# Nanobody design against a Lentzea N-acetyltransferase

Target, an N-acetyltransferase from Lentzea (possibly one domain of it): MGFMRITNNEAESRYEAHEDDELVGFLDYRRVGESVLLVHTESLREGRGIGSKLAEFALHDLENDKVTVTCPFVKRYLEKHPDPRVTVR

Starting nanobody, numbered sequentially along the chain: QVQLQESGGGLVQAGGSLRLSCAASAAISKFRQIGWYRQAPGKERAAAAAAGPYLGDQAADSVKGRFTISRDNAKNTVYLQMNSLKPEDTAVYYCAAQYTGRGDLDYWGQGTQVTVSS

All structures and binding effects here come from computation, not experiment.

## 1. Y54F

Y54F is predicted to be favorable for binding. The binder's Tyr54, in CDR2, lies against Glu56, Phe57 and His60 of a target helix and hydrogen-bonds to His60. Phenylalanine gives up that bond but keeps the packing, which suggests that the site values nonpolar contact more than the hydroxyl. This variant becomes the incumbent, the design to beat.

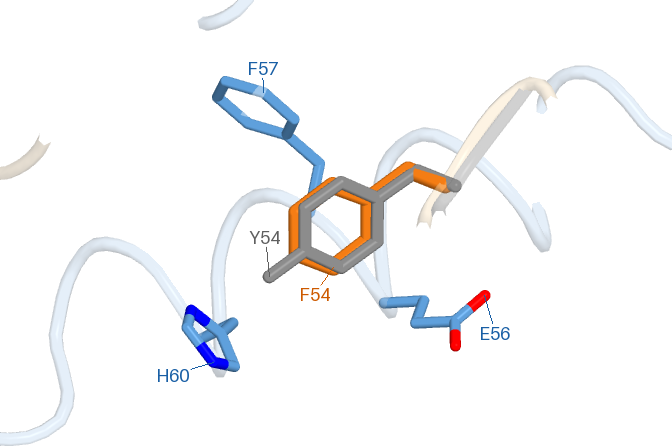
Y54F beside target Glu56, Phe57 and His60, with the old side chain in gray, the new one in orange and the target's residues in blue. Only one of the repeated predictions is pictured each time, with dashes for its possible hydrogen bonds; the text follows the consensus of the predictions, so the two can differ.

## 2. R102W

If R102W is made, the binder is expected to bind far worse. Arg102, in CDR3, only grazes the target's Asn8, Glu10 and Asp61. With tryptophan, the binder cannot be placed reliably on the target. A bulky, uncharged ring may suit this polar, acidic spot poorly. Arg102 stays.

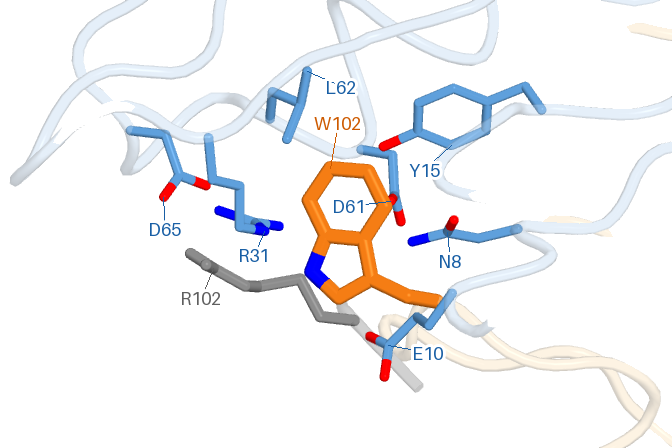
R102W laid onto the earlier design's pose, near target Asn8, Glu10 and Asp61.

## 3. L55M

Swapping in L55M leaves a much weaker binder in the prediction. Leu55, in CDR2, nestles between the target's Met4, Arg5 and Ile6 on a strand and Lys53 on the helix. The methionine variant has no dependable binding geometry. Both side chains are hydrophobic, so leucine's branched shape probably matters, and it is kept.

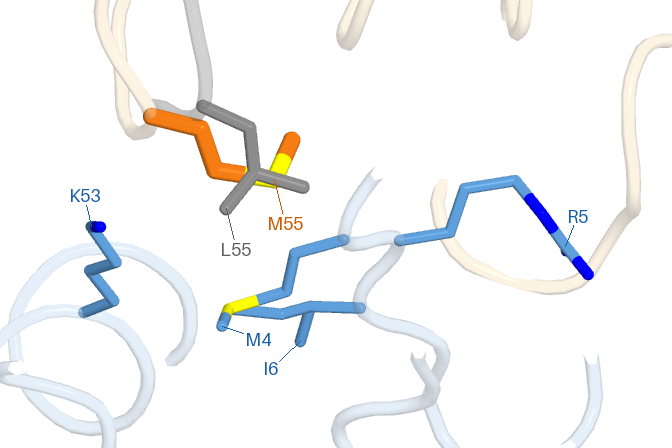
L55M with target Met4, Arg5, Ile6 and Lys53.

## 4. R32N

For the R32N variant, the computed verdict is a roughly equivalent binder. Arg32, in CDR1, rests on the target's Phe57, hydrogen-bonds to His60 and forms a salt bridge with Asp61. Asparagine keeps only the Phe57 contact, so the polar links seem dispensable in this design. With no clear gain, the incumbent stands.

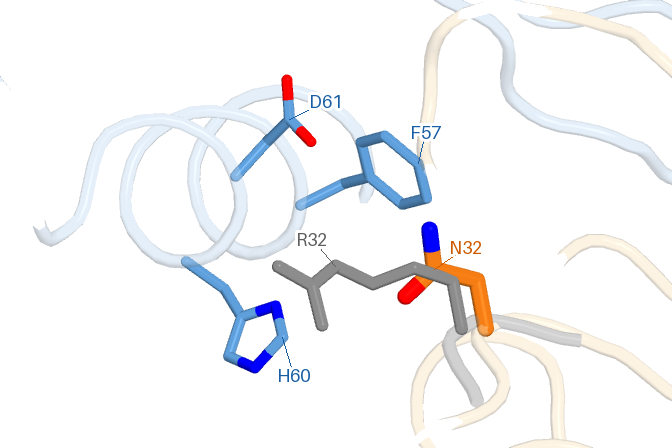
R32N with target Phe57, His60 and Asp61.

## 5. G101L

G101L is modelled as strongly unfavorable for binding. Gly101, in CDR3, makes only slight contact with the target's Asp61, and with leucine no trustworthy complex emerges. There may be too little room for a large hydrophobic side chain beside that carboxylate. The swap is dropped.

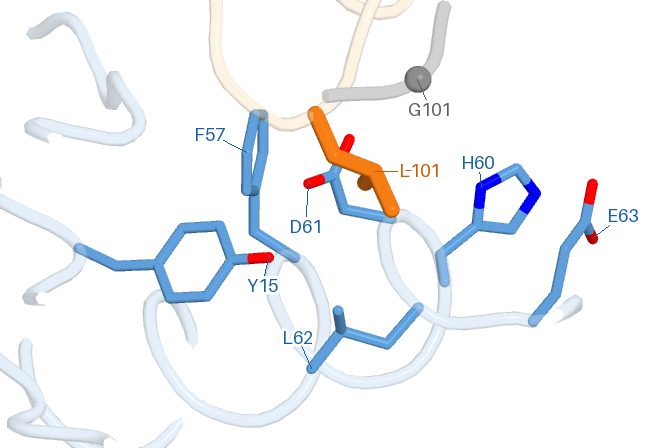
G101L laid onto the earlier design's pose, near target Phe57, His60 and Asp61.

## 6. F54I

With F54I, the binder is predicted to bind better. Isoleucine meets the same target residues as phenylalanine: Glu56, Phe57 and His60. The contacts alone do not explain the gain, though a compact, branched side chain may fit the helix surface more snugly. Ile54 joins the incumbent.

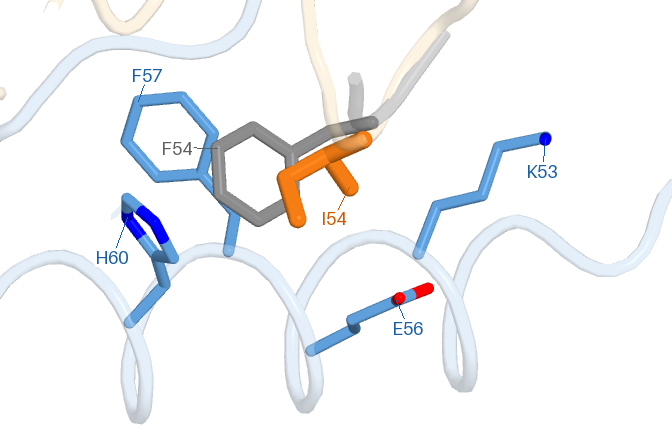
F54I with target Lys53, Glu56, Phe57 and His60.

## 7. D104Y

Swapping in D104Y is expected to give a stronger binder. Asp104, in CDR3, forms a salt bridge with the target's Arg5 and touches Thr7. Tyrosine loses the charge pairing but lies against both residues, and its flat ring plausibly makes a good partner for the arginine.

Elsewhere, Ile54 shifts from the target's His60 to Lys53, Gln98 reaches the target's Phe57, and Arg102 no longer leans on the target's Glu10. Tyr104 is carried forward.

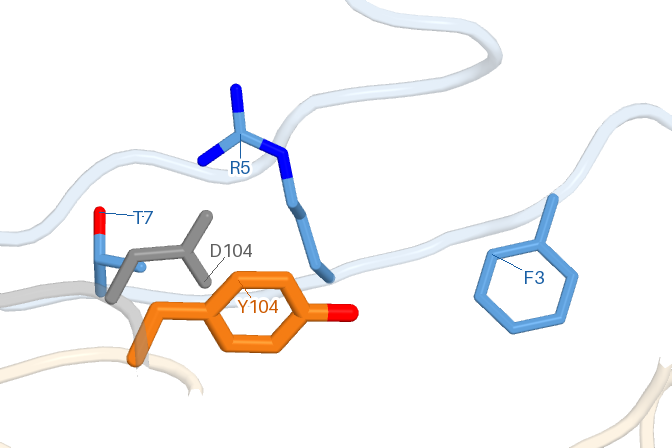
D104Y with target Phe3, Arg5 and Thr7.

## 8. Y104R

The Y104R variant is computed to be a badly impaired binder. Arginine still touches the target's Thr7, but it replaces the ring's contact with Arg5 by a nearby positive charge. Losing the ring and adding repulsion probably both cost something. The incumbent keeps Tyr104.

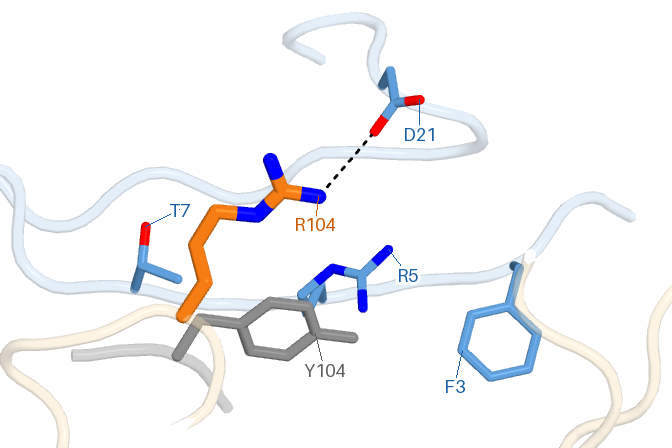
Y104R with target Phe3, Arg5, Thr7 and Asp21.

## 9. A50N

A50N is favorable for predicted binding. Position 50, in CDR2, touches Phe3 in the target's N-terminal loop both before and after the swap. The binder's Ala60 now meets Phe3 too, while Gln98 loses the target's Phe57. A modestly larger side chain may seat the Phe3 ring better. This variant is the new incumbent.

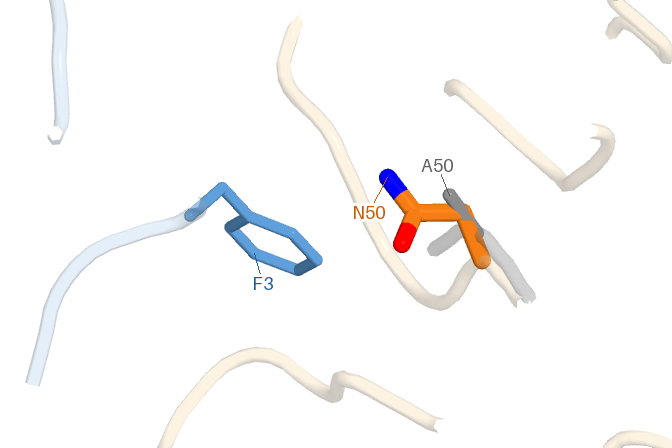
A50N with target Phe3.

## 10. N50F and A59S

If N50F and A59S are made together, the binder is expected to bind worse. Both lie in CDR2. Phe50 only brushes the target's Phe3, which Asn50 contacts firmly. Ser59 keeps alanine's faint contact with Phe3 but not the one with the target's Met1. Arg32 gains a salt bridge to the target's Asp61.

Looser packing around Phe3 could explain the loss, but the effects of the swaps cannot be separated. Neither is kept.

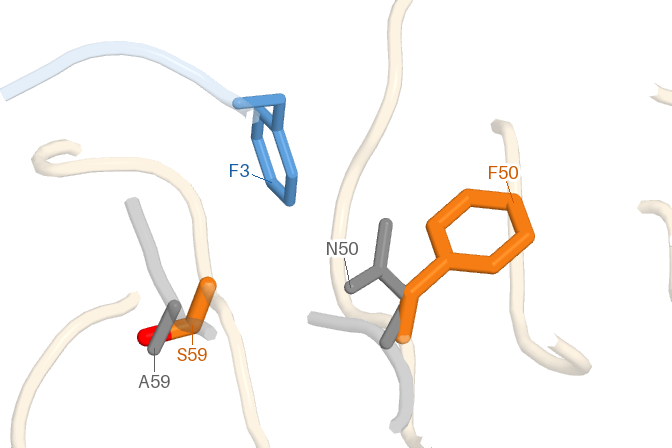
N50F and A59S with target Phe3.

## 11. R32L

Swapping in R32L leaves a weaker binder in the model. Leucine preserves arginine's packing against the target's Phe57 and His60 but cannot hydrogen-bond to His60. The binder's Gln33 also loses its hydrogen bond to the backbone of target Met4, and Ala60 leaves target Phe3. The cost may therefore extend beyond the swapped site. Arg32 stays.

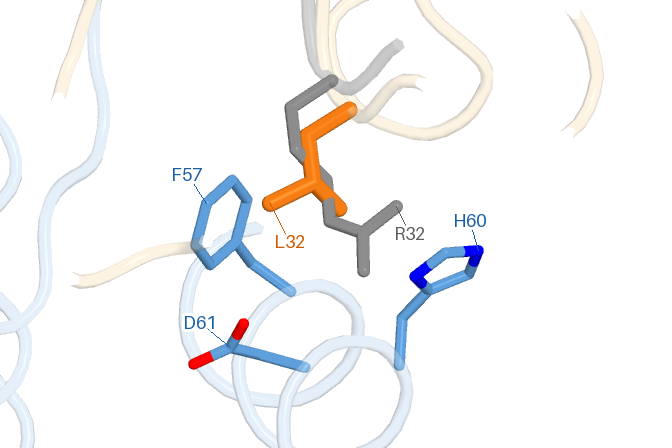
R32L with target Phe57, His60 and Asp61.

## 12. R32K

For R32K, the predicted verdict is an impaired binder. Lysine retains the packing with the target's Phe57 and His60 and the hydrogen bond to His60, and adds packing and a salt bridge with Asp61. These contacts do not account for the loss, but they show that positive charge alone cannot stand in for arginine. The incumbent is unchanged.

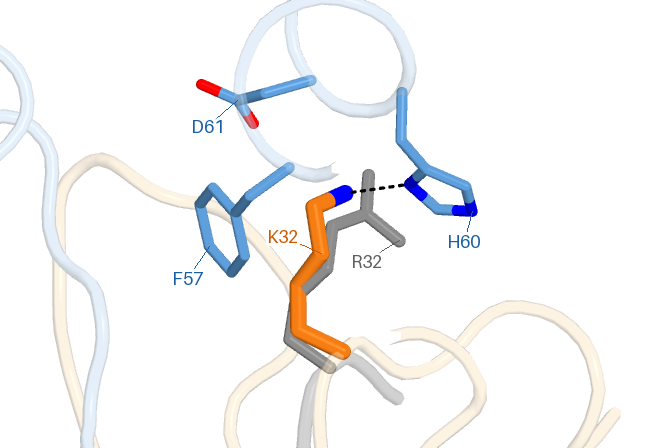
R32K with target Phe57, His60 and Asp61.

## 13. Y104D

Y104D, a return to the starting residue, is predicted to be very unfavorable for binding. Aspartate touches the target's Arg5 and Thr7 and restores the salt bridge with Arg5. Arg32 pairs with the target's Asp61, while Ile54 loses the target's Lys53. The added salt bridges apparently cannot replace the ring's broad surface, so Tyr104 remains.

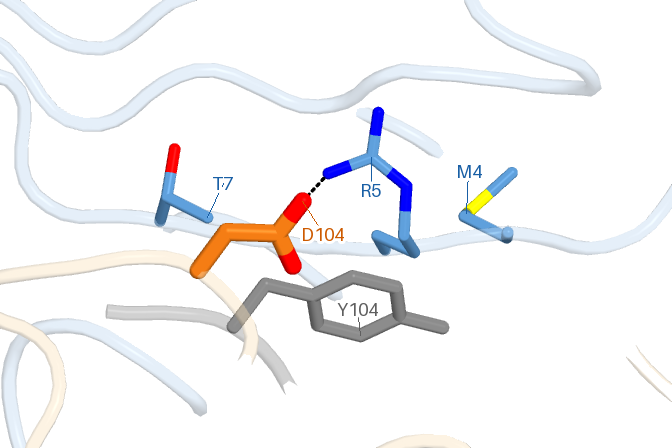
Y104D with target Met4, Arg5 and Thr7.

## 14. Y104V

With Y104V, the binder is computed to bind far worse. Valine touches the target's Arg5 but no longer reaches Thr7, and Arg32 again pairs with the target's Asp61. Taken with the aspartate and arginine variants, this suggests that the site wants a large, flat side chain and that hydrophobicity alone is insufficient. The swap is discarded.

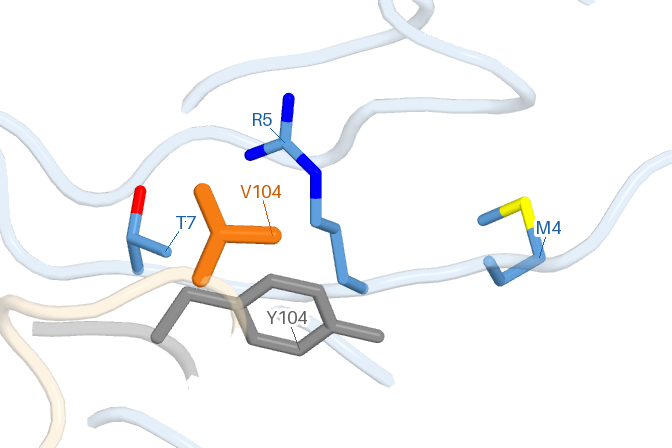
Y104V with target Met4, Arg5 and Thr7.

## 15. I54F

Swapping in I54F is expected to weaken binding. Ile54 now sits against the target's Lys53, Glu56 and Phe57. Phenylalanine trades Lys53 for His60, and Arg32 gains the salt bridge to the target's Asp61. The result agrees with variant 6, again suggesting that the branched shape fits this helix better than a ring. Ile54 is retained.

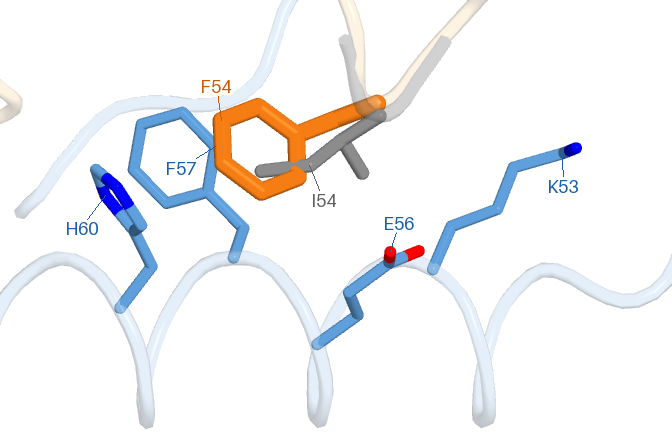
I54F with target Lys53, Glu56, Phe57 and His60.

## 16. R32N

On the current incumbent, R32N gives a severely impaired binder in the prediction. Asparagine touches the target's Phe57 and Asp61 and hydrogen-bonds to His60 and Asp61, but no longer packs against His60. The binder's Lys30 and Thr100 engage the target's Glu63, and Pro53 meets the target's His60. Meanwhile, Gln33 and Gln98 lose their hydrogen bonds to the backbone of target Met4 and Ile6, and Ala60 loses target Phe3.

The binder seems to shift toward the helix at the strand's expense. The same swap is about neutral in variant 4, so its effect depends on the rest of the design. Arg32 stays.

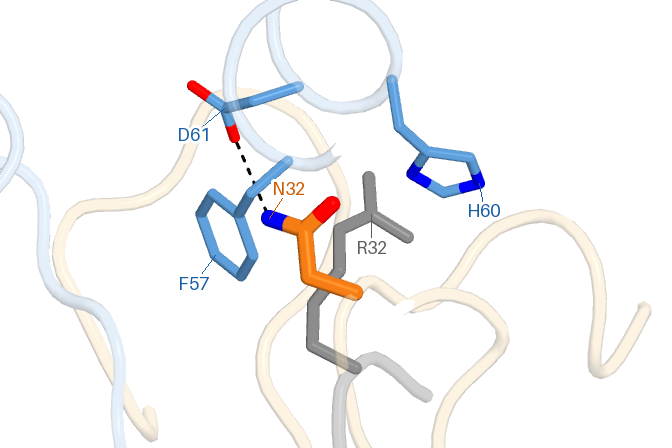
R32N with target Phe57, His60 and Asp61.

## 17. G101S and R102K

Together, G101S and R102K are predicted to be favorable for binding. Ser101 keeps glycine's backbone-to-backbone hydrogen bond with the target's Asn8, still hydrogen-bonds to Asp61, and adds contact with Phe57. Lys102 keeps arginine's salt bridge with the target's Glu10 and also lies against it. Arg32 pairs with the target's Asp61.

A small polar residue followed by a flexible cation seems to suit this acidic patch, although neither swap can be credited alone. Both enter the incumbent.

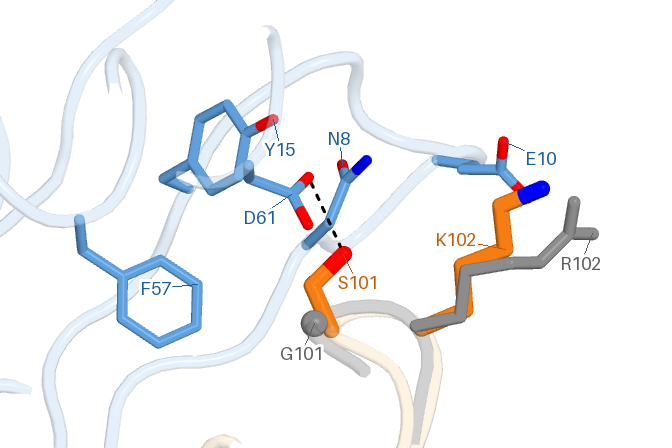
G101S and R102K with target Asn8, Glu10, Phe57 and Asp61.

## 18. I54K and G103K

If I54K and G103K are both made, the binder is expected to bind far worse. In the incumbent, Ile54 covers the target's Lys53, Glu56, Phe57 and His60, and its backbone hydrogen-bonds to Lys53. Gly103, in CDR3, just skims the target's Thr7. The variant cannot be positioned with confidence. Lys54 would bring charge to a packing site near target Lys53, and Lys103 might crowd the loop, but either could be responsible. Neither is adopted.

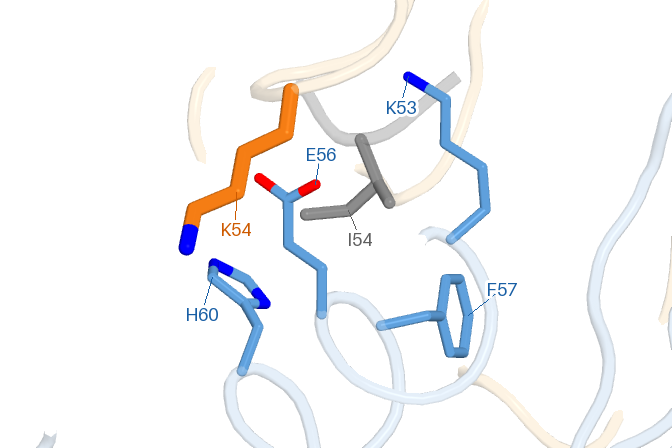
I54K laid onto the earlier design's pose, with target Lys53, Glu56, Phe57 and His60.

## The best design

Variant 17 is the best overall, differing from the start by A50N, Y54I, G101S, R102K and D104Y. It has a confidently modelled interface and is predicted to bind far better than the starting nanobody.

Final sequence: QVQLQESGGGLVQAGGSLRLSCAASAAISKFRQIGWYRQAPGKERAAAANAGPILGDQAADSVKGRFTISRDNAKNTVYLQMNSLKPEDTAVYYCAAQYTSKGYLDYWGQGTQVTVSS

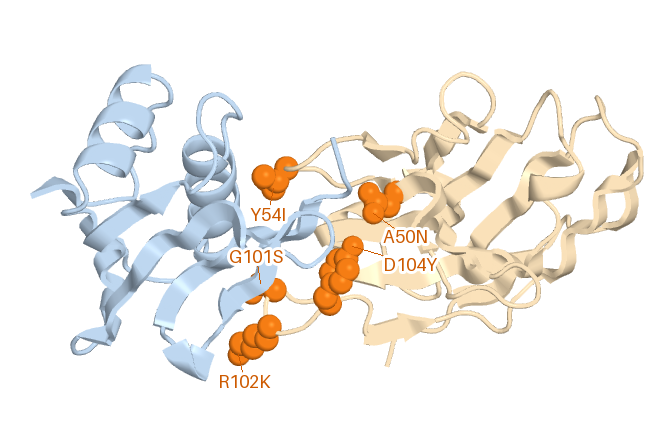
The whole final complex, with the target in pale blue, the binder in pale orange and the side chains that differ from the start as orange spheres.

## What this target wants

Along the target's helix and the neighboring strand, the predictions favor branched hydrophobic side chains in CDR2. Ile54 covers the helix from Lys53 to His60, and Leu55 bridges helix and strand. Arg32 is the safest choice beside the target's Phe57 and Asp61.

At the target's N-terminus, the favored arrangement surrounds Phe3 with the binder's Ala47, Asn50, Gln58 and Ala60. The binder's Gln33, Gln58 and Gln98 hydrogen-bond to the strand backbone, though these residues are never varied. In CDR3, the predictions favor a tyrosine ring at 104 against the target's Arg5. They also favor small, polar Ser101 by the target's Asn8 and Asp61, together with Lys102 at its Glu10.

The predictions argue against methionine at 55, leucine at 101, tryptophan at 102, and charged or small residues at 104. The pairs N50F with A59S and I54K with G103K are also disfavored. An extra salt bridge or hydrogen bond is no guarantee of better predicted binding here, where close-fitting shape appears to matter more.